# Mutating a nanobody against a Verrucomicrobiota cytoplasmic protein

Target, a cytoplasmic protein from Verrucomicrobiota, or possibly one domain of it: MSPEASADWEKLRTWRMPFGRFQGRPLYDIPAEYLCWFEQKGWPAGDLGRLLRIVLEAKREGADAAFDPLRRG

Starting nanobody: QVQLVESGGGSVQAGGSLRLSCVASGDIFSDSFMGWFRQAPGKEREGVAALLTSDGTRYYADSVKGRFTVSLDNAKNTVYLQMNSLKPEDTALYYCAAMDAHPPYGDDPPDEYYWGQGTQVTVSA

Computed backbone of the complex, before any changes:
Amino acid sequence: MSPEASADWEKLRTWRMPFGRFQGRPLYDIPAEYLCWFEQKGWPAGDLGRLLRIVLEAKREGADAAFDPLRRG
Amino acid sequence: QVQLVESGGGSVQAGGSLRLSCVASGDIFSDSFMGWFRQAPGKEREGVAALLTSDGTRYYADSVKGRFTVSLDNAKNTVYLQMNSLKPEDTALYYCAAMDAHPPYGDDPPDEYYWGQGTQVTVSA
Repeated sequence: MSPEASADWEKLRTWRMPFGRFQGRPLYDIPAEYLCWFEQKGWPAGDLGRLLRIVLEAKREGADAAFDPLRRG
Repeated sequence: QVQLVESGGGSVQAGGSLRLSCVASGDIFSDSFMGWFRQAPGKEREGVAALLTSDGTRYYADSVKGRFTVSLDNAKNTVYLQMNSLKPEDTALYYCAAMDAHPPYGDDPPDEYYWGQGTQVTVSA
């Protein structure tokens, strides 16, 4: 795993949505339909927007289970 | 409803500085995710800088880190974007945006950005 992907993985482990309907939820548990609204309106600044985009792309490709290790612990 | 009015845009030479202001009025949220987006011709709108009013957490696009600072004056309901060391690549229409930080009211998708009309920033070489 590259250092960049390892850093993203740790942020996905610890970060929660800071605002909105899903405030407080792990980013990987936000529904893809909601994330599509950000795609249409503009991703938030910084690593938050980047990680939300990664989550949406994974869910669209049927790879949501890749986040399962984060859900167990 | 929240109304947002931007000001402070203009033309500067590369290396210059500008300070954008966004005044919020109307039914202002007690806690907000507030910040700045920009859109250059032919590009998607992108988040530039934002803050969470509840705890002051700030977010920056990698392209502006170290050059731009987002801040809030609660007494004036005003969010600022201090832009230093401006580059031609920063040329864009800059929008103020706000969203309620708390899940407010049931299962409908009530969340959306409230947007200003934008202020133009032009950086010449």

The site combines target loops (Trp15, Pro18 to Gln23, Gly42 to Gly46) with helical residues, including Tyr34, Trp37, Phe38, Lys41 and Leu48. All structures and binding effects here are computed, not measured. Numbering is sequential along each chain, not an antibody scheme. Mutations are always in the nanobody, and each mutant is compared with the parent, the best design so far.

## 1. F33V/A101K

Phe33 in CDR1 rests against target Phe19, Pro44 and Leu48. Ala101 in CDR3 contacts target Phe19 and forms a backbone hydrogen bond with Gly20. Predicted affinity falls. No reliable complex emerges, so lost aromatic bulk and added charge both remain possible causes.

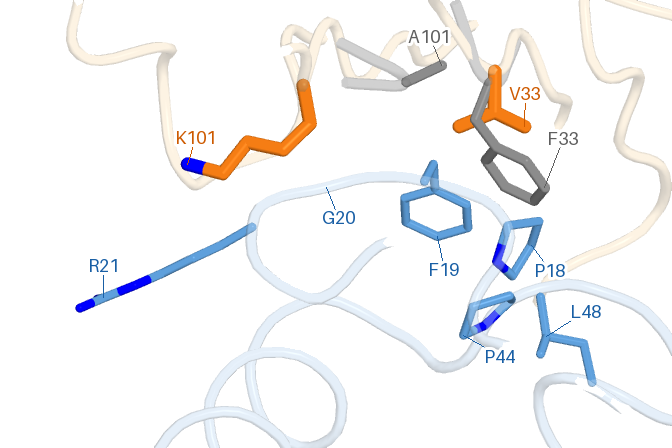
F33V/A101K laid onto the parent's pose near target Phe19, Gly20 and Pro44, with old side chains gray, new ones orange and target residues blue. These views use one predicted model apiece and draw its polar contacts as dashes; the discussion ignores those that don't recur across predictions.

## 2. A50V/L52W/A101L

In CDR2, Ala50 grazes target Ala45 and Leu52 meets target Pro18; Ala101 adjoins target Phe19. The modelled interface deteriorates sharply. The binding mode becomes uncertain, perhaps because the larger side chains crowd it.

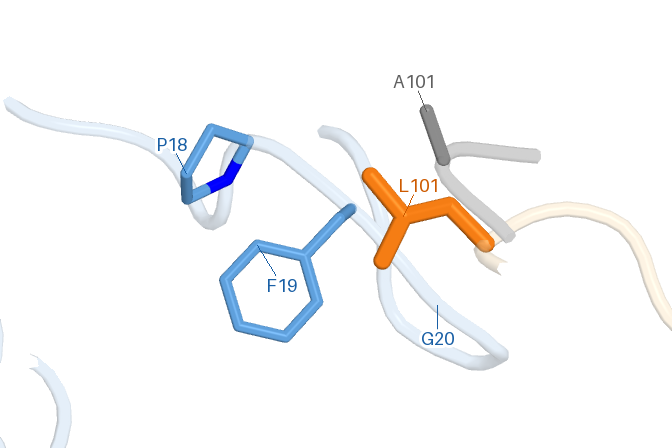
A101L beside target Pro18, Phe19 and Gly20.

## 3. F33I/T57S

Phe33 spans target Phe19, Pro44 and Leu48, while Thr57 in CDR2 has no steady partner. The mutant is inferior by the score. Ile33 retains only Phe19, and backbone bonds to target Trp43 and Gly20 disappear. Isoleucine may be too short to span the patch.

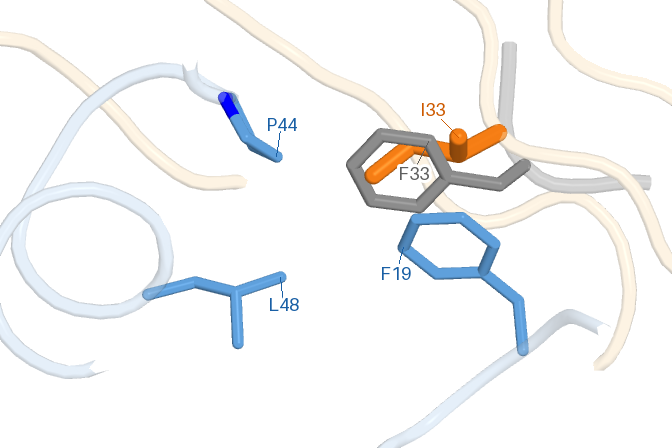
F33I with target Phe19, Pro44 and Leu48.

## 4. A50P/D100A/D108H

Ala50 brushes target Ala45. In CDR3, the backbones of Asp100 and Asp108 hydrogen-bond to target Gly20 and Arg21, respectively. Predicted affinity decreases steeply. Without a dependable model, the cause is unclear, though proline could distort the strand at position 50.

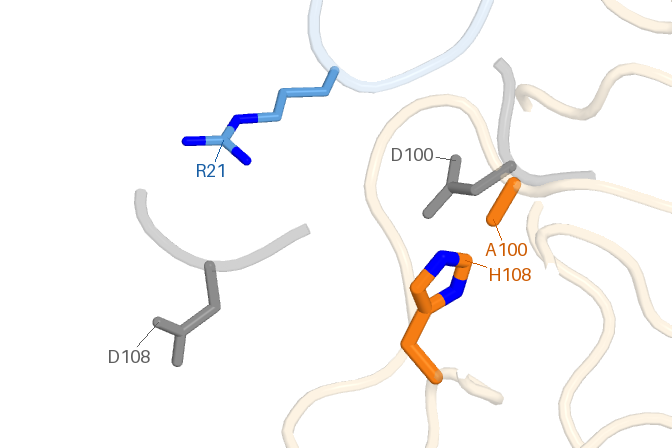
D100A/D108H laid onto the parent's pose near target Arg21.

## 5. P109G

Pro109 in CDR3 lightly touches target Arg21. Predicted affinity is essentially unchanged, and the parent stays. The Gly109 backbone bonds to Arg21, but the nanobody's Arg45 and Tyr113 lose hold of target Lys41, plausibly cancelling the gain.

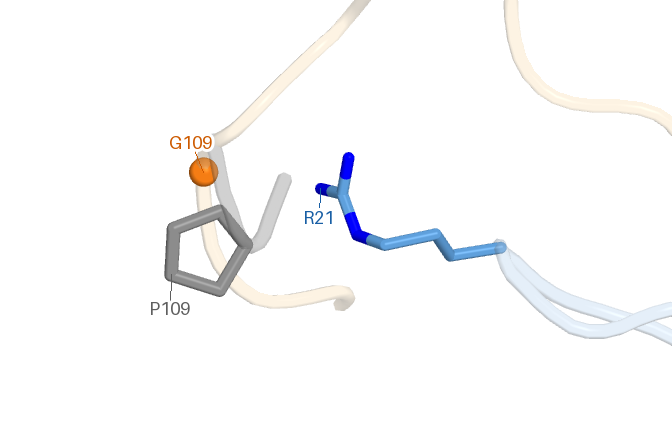
P109G beside target Arg21.

## 6. P110M

Pro110, also in CDR3, makes only glancing contact with target Arg21. Predicted affinity rises, and this mutant becomes the parent. Met110 lies against target Trp37, where a flexible, nonpolar chain probably suits the broad indole ring. The loop also rearranges: the nanobody's Asp111 releases target Gly20 and Arg21, while its Glu112 hydrogen-bonds to Tyr34 and the Arg21 backbone.

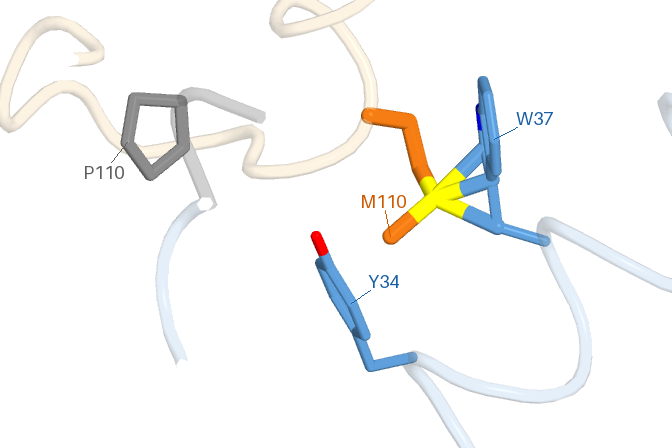
P110M near target Tyr34 and Trp37, with the old binder laid onto the new pose.

## 7. Y59R/Y105F/E112Q

Tyr59 in CDR2 covers target Ala45 and Leu48, and Tyr105 in CDR3 has no lasting contact. Glu112 adds a salt bridge with target Arg21 to its hydrogen bonds. By the score, the mutant is far inferior. No trustworthy pose results; losing either the aromatic cover or the salt bridge could contribute.

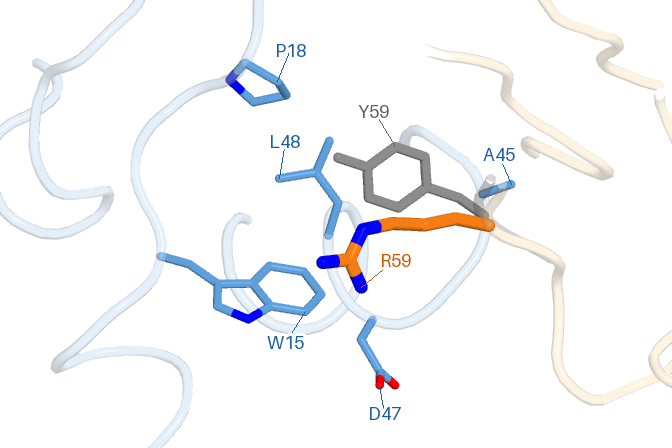
Y59R laid onto the parent's pose near target Trp15, Ala45, Asp47 and Leu48.

## 8. F33W/D100L/A101L

Phe33 occupies its hydrophobic patch, while Asp100 and Ala101 now only skim target Gly20 and Gln23, respectively. Predicted affinity decreases. Trp33 keeps target Phe19 and Pro44 but loses Leu48, Leu100 forms a backbone bond with Gly20, and Leu101 meets Phe19. These contacts do not readily explain the decline.

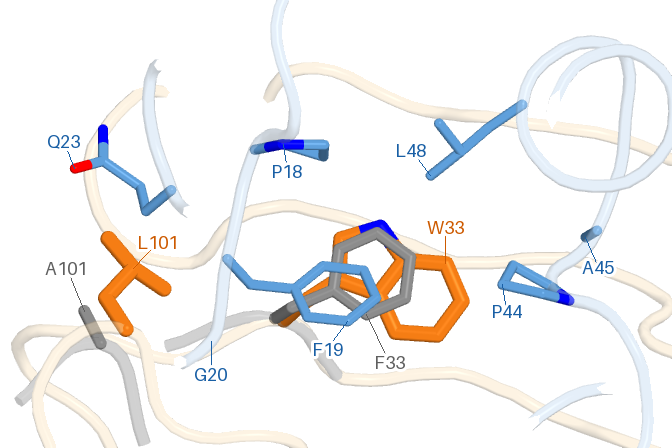
F33W/A101L near target Phe19, Gly20, Pro44 and Leu48.

## 9. D111V

Asp111 in CDR3 has no steady partner in this parent. The modelled interface deteriorates. Val111 nestles among target Tyr34, Trp37 and Phe38, but neighboring Glu112 loses its hydrogen bonds to Tyr34 and the Arg21 backbone. In this pose, the trade appears unfavorable.

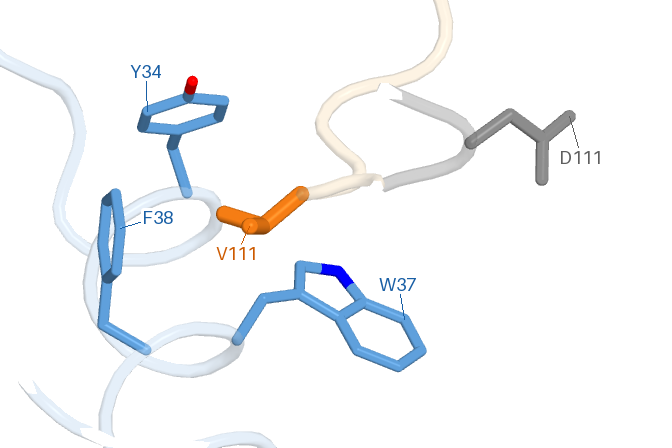
D111V among target Tyr34, Trp37 and Phe38, with the old binder laid onto the new pose.

## 10. Y59R

Tyr59, which lies over target Ala45 and Leu48, is now changed alone. Predicted affinity falls sharply. Arg59 touches target Trp15 instead, and the nanobody's Phe33 also loses Leu48. A charged side chain seems a poor cover for this nonpolar surface, and this mutation could account for much of the loss in mutant 7.

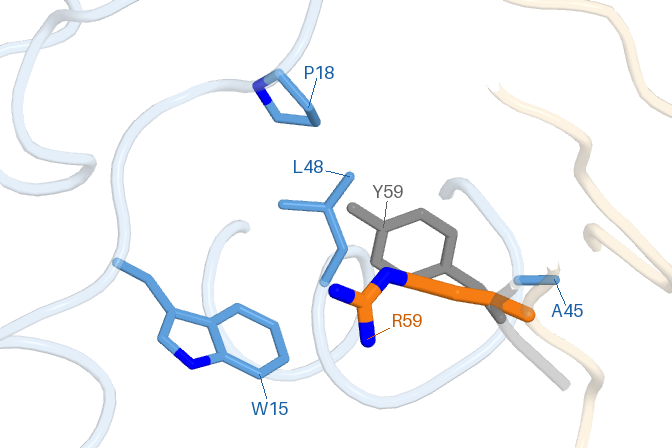
Y59R with target Trp15, Pro18, Ala45 and Leu48.

## 11. D31N/D108P

Asp31 in CDR1 has no stable contact, and Asp108 just brushes target Arg21. The mutant scores as inferior. Neither replacement gains a partner. The nanobody's His102 and Asp111 pick up target Gln23 and Arg21, but Met110 leaves Trp37 and Glu112 loses its bond to the Arg21 backbone. Proline may be reshaping CDR3.

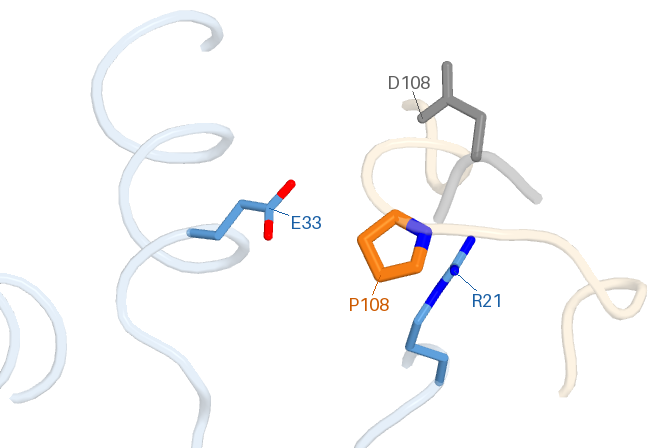
D108P near target Arg21 and Glu33.

## 12. F33I/P103N/E112Q

Phe33 bridges target Phe19, Pro44 and Leu48, Pro103 in CDR3 contacts target Gly20, and Glu112 holds target Arg21 and Tyr34. Predicted affinity falls. Ile33 again keeps only Phe19, while Asn103 and Gln112 find no steady partners. Any of these losses could be responsible.

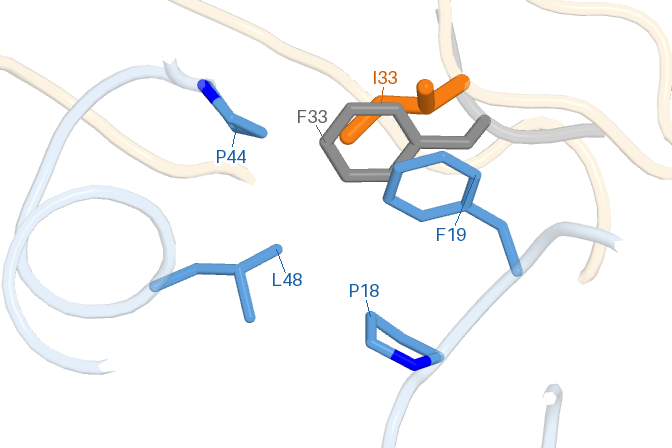
F33I near target Pro18, Phe19, Pro44 and Leu48.

## 13. F33I/G106K

The Phe33 mutation is paired with one at Gly106 in CDR3, whose backbone bonds to target Arg21. Predicted affinity decreases. Lys106 preserves that bond, but Ile33 misses target Pro44 and Leu48, and Glu112 loses its hydrogen bonds. The recurring pattern casts suspicion on isoleucine, although it never appears alone.

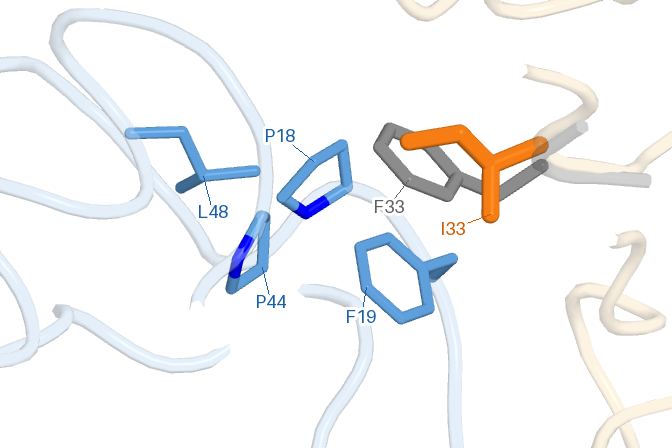
F33I beside target Phe19, Pro44 and Leu48.

## 14. L52I/E112V/Y113F

Leu52 touches target Pro18, Glu112 engages target Arg21 and Tyr34, and Tyr113 in CDR3 leans on target Trp37 and Phe38. The modelled interface deteriorates. Ile52 adds Phe19, but Val112 disengages and Phe113 keeps only Phe38. The CDR3 losses probably outweigh the gain.

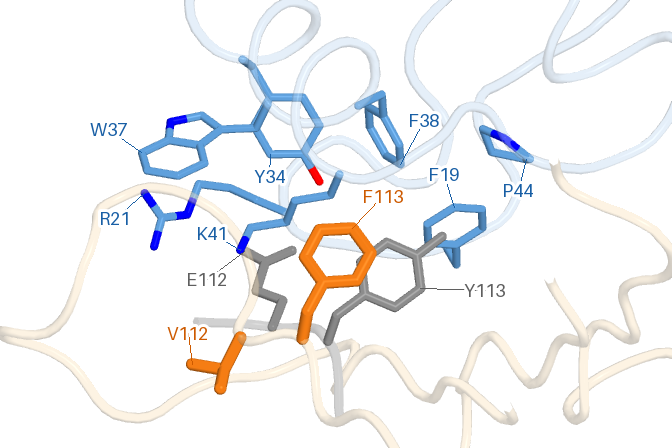
E112V/Y113F near target Arg21, Tyr34, Trp37 and Phe38.

## 15. Y105H

Tyr105 makes no persistent contact with the target. The score hardly moves, so the parent is retained. His105 is equally unengaged, which suggests a tolerant position, and a new hydrogen bond from Tyr113 to target Tyr34 brings no evident benefit.

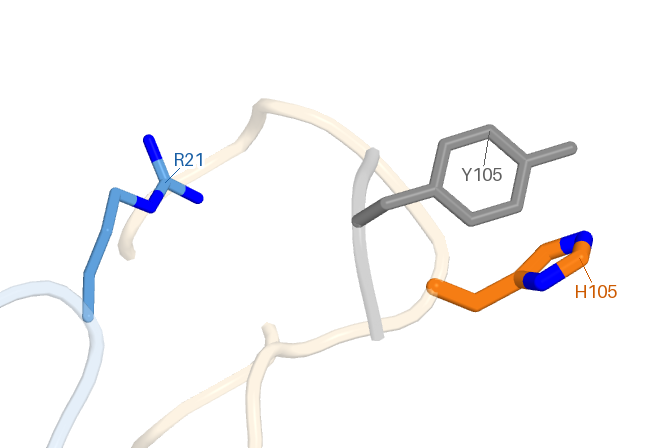
Y105H near target Arg21.

## 16. F33L/D111V

Phe33 contacts target Phe19, Pro44 and Leu48, while Asp111 lacks a partner. The modelled interface improves, and both mutations pass into the new parent. Leu33 keeps Phe19 and Pro44, and Val111 meets target Tyr34, Trp37 and Phe38. The pose shifts: framework Phe37 moves from target Pro44 to Trp43, Tyr113 bonds to the target Gly42 backbone, and framework Gly47 loses its bond to Trp43.

D111V alone lowered predicted affinity in the same parent, so F33L makes the difference here. Leucine, smaller than phenylalanine yet still reaching Pro44, may permit a pose that suits Val111. Whether it helps alone is untested.

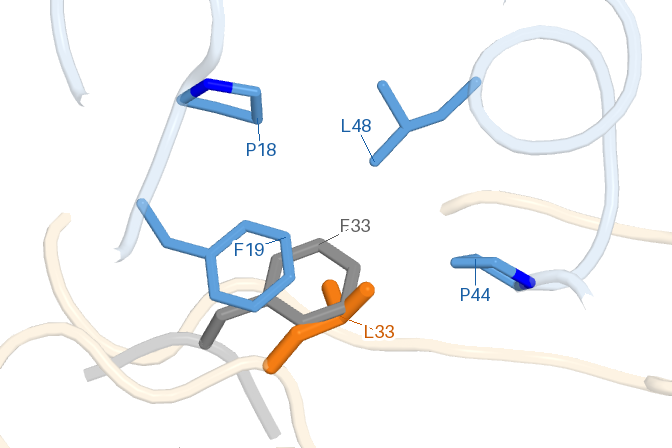
F33L with target Pro18, Phe19, Pro44 and Leu48.

## 17. D31N/H102N/D108P

Asp31 and Asp108 now graze target Gln23 and Arg21, respectively. His102 in CDR3 contacts target Gly20 and bonds to its backbone. Predicted affinity increases, and all three mutations are kept. Asn31 touches target Phe19 and hydrogen-bonds to Gln23, while Asn102 lies against Gly20 and Arg21. Pro108 has no steady contact but may position Pro109, which gains Arg21 and Phe22. D31N/D108P fared poorly in mutant 11, so the reversal could reflect H102N, the changed parent, or both.

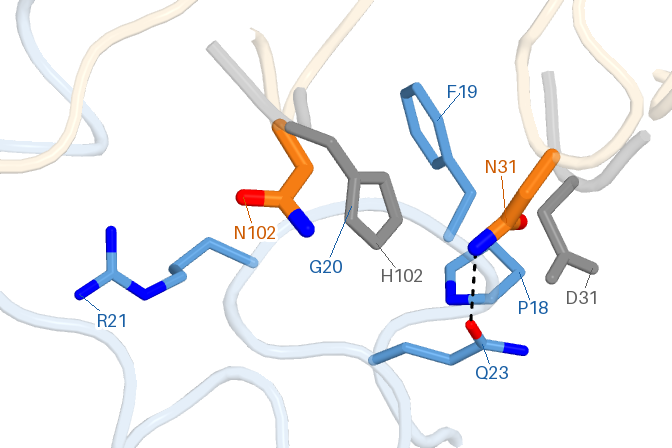
D31N/H102N near target Phe19, Gly20, Arg21 and Gln23.

## The resulting design

The best design overall is mutant 17: QVQLVESGGGSVQAGGSLRLSCVASGDIFSNSLMGWFRQAPGKEREGVAALLTSDGTRYYADSVKGRFTVSLDNAKNTVYLQMNSLKPEDTALYYCAAMDANPPYGDPPMVEYYWGQGTQVTVSA

It carries D31N/F33L/H102N/D108P/P110M/D111V. Its interface is modelled with confidence, and it is far superior to the starting nanobody by the score.

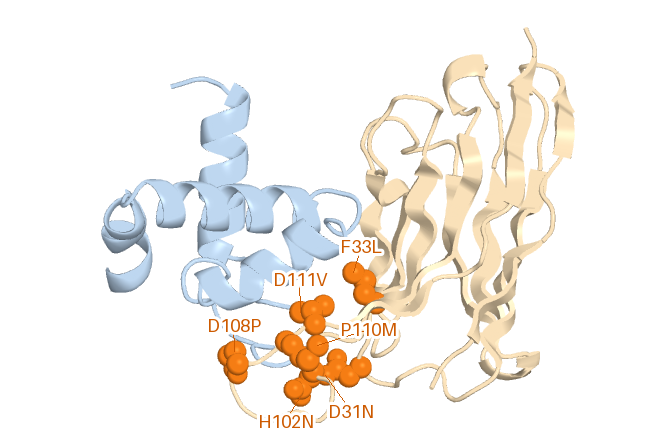
The final complex, with the target pale blue, the nanobody pale orange and side chains that differ from the start as orange spheres.

## What this target wants

The predictions favor nonpolar side chains against the target's aromatic helix face: Met110 on Trp37, Val111 among Tyr34, Trp37 and Phe38, and Tyr113 on Phe38 and Lys41. Valine pays off only alongside Leu33, which covers target Phe19 and Pro44. Tyrosine is favored at position 59, beside target Leu48, while Leu52 and framework Phe37 supply further hydrophobic contact.

Along the target loop from Phe19 to Gln23, the favored design uses compact residues: Asn31 and Ala101 make hydrogen bonds, and Asn102 and Pro109 fit against Arg21.

The clearest thing to avoid is arginine at position 59. Valine, isoleucine or tryptophan at 33, and larger residues at 101, also fare poorly, though only tested in combinations. The same holds for replacing Glu112, whose contacts matter apparently in the earlier pose but do not feature in the final one. Because CDR3 contacts shift together, the predictions favor judging each mutation in the context of its parent.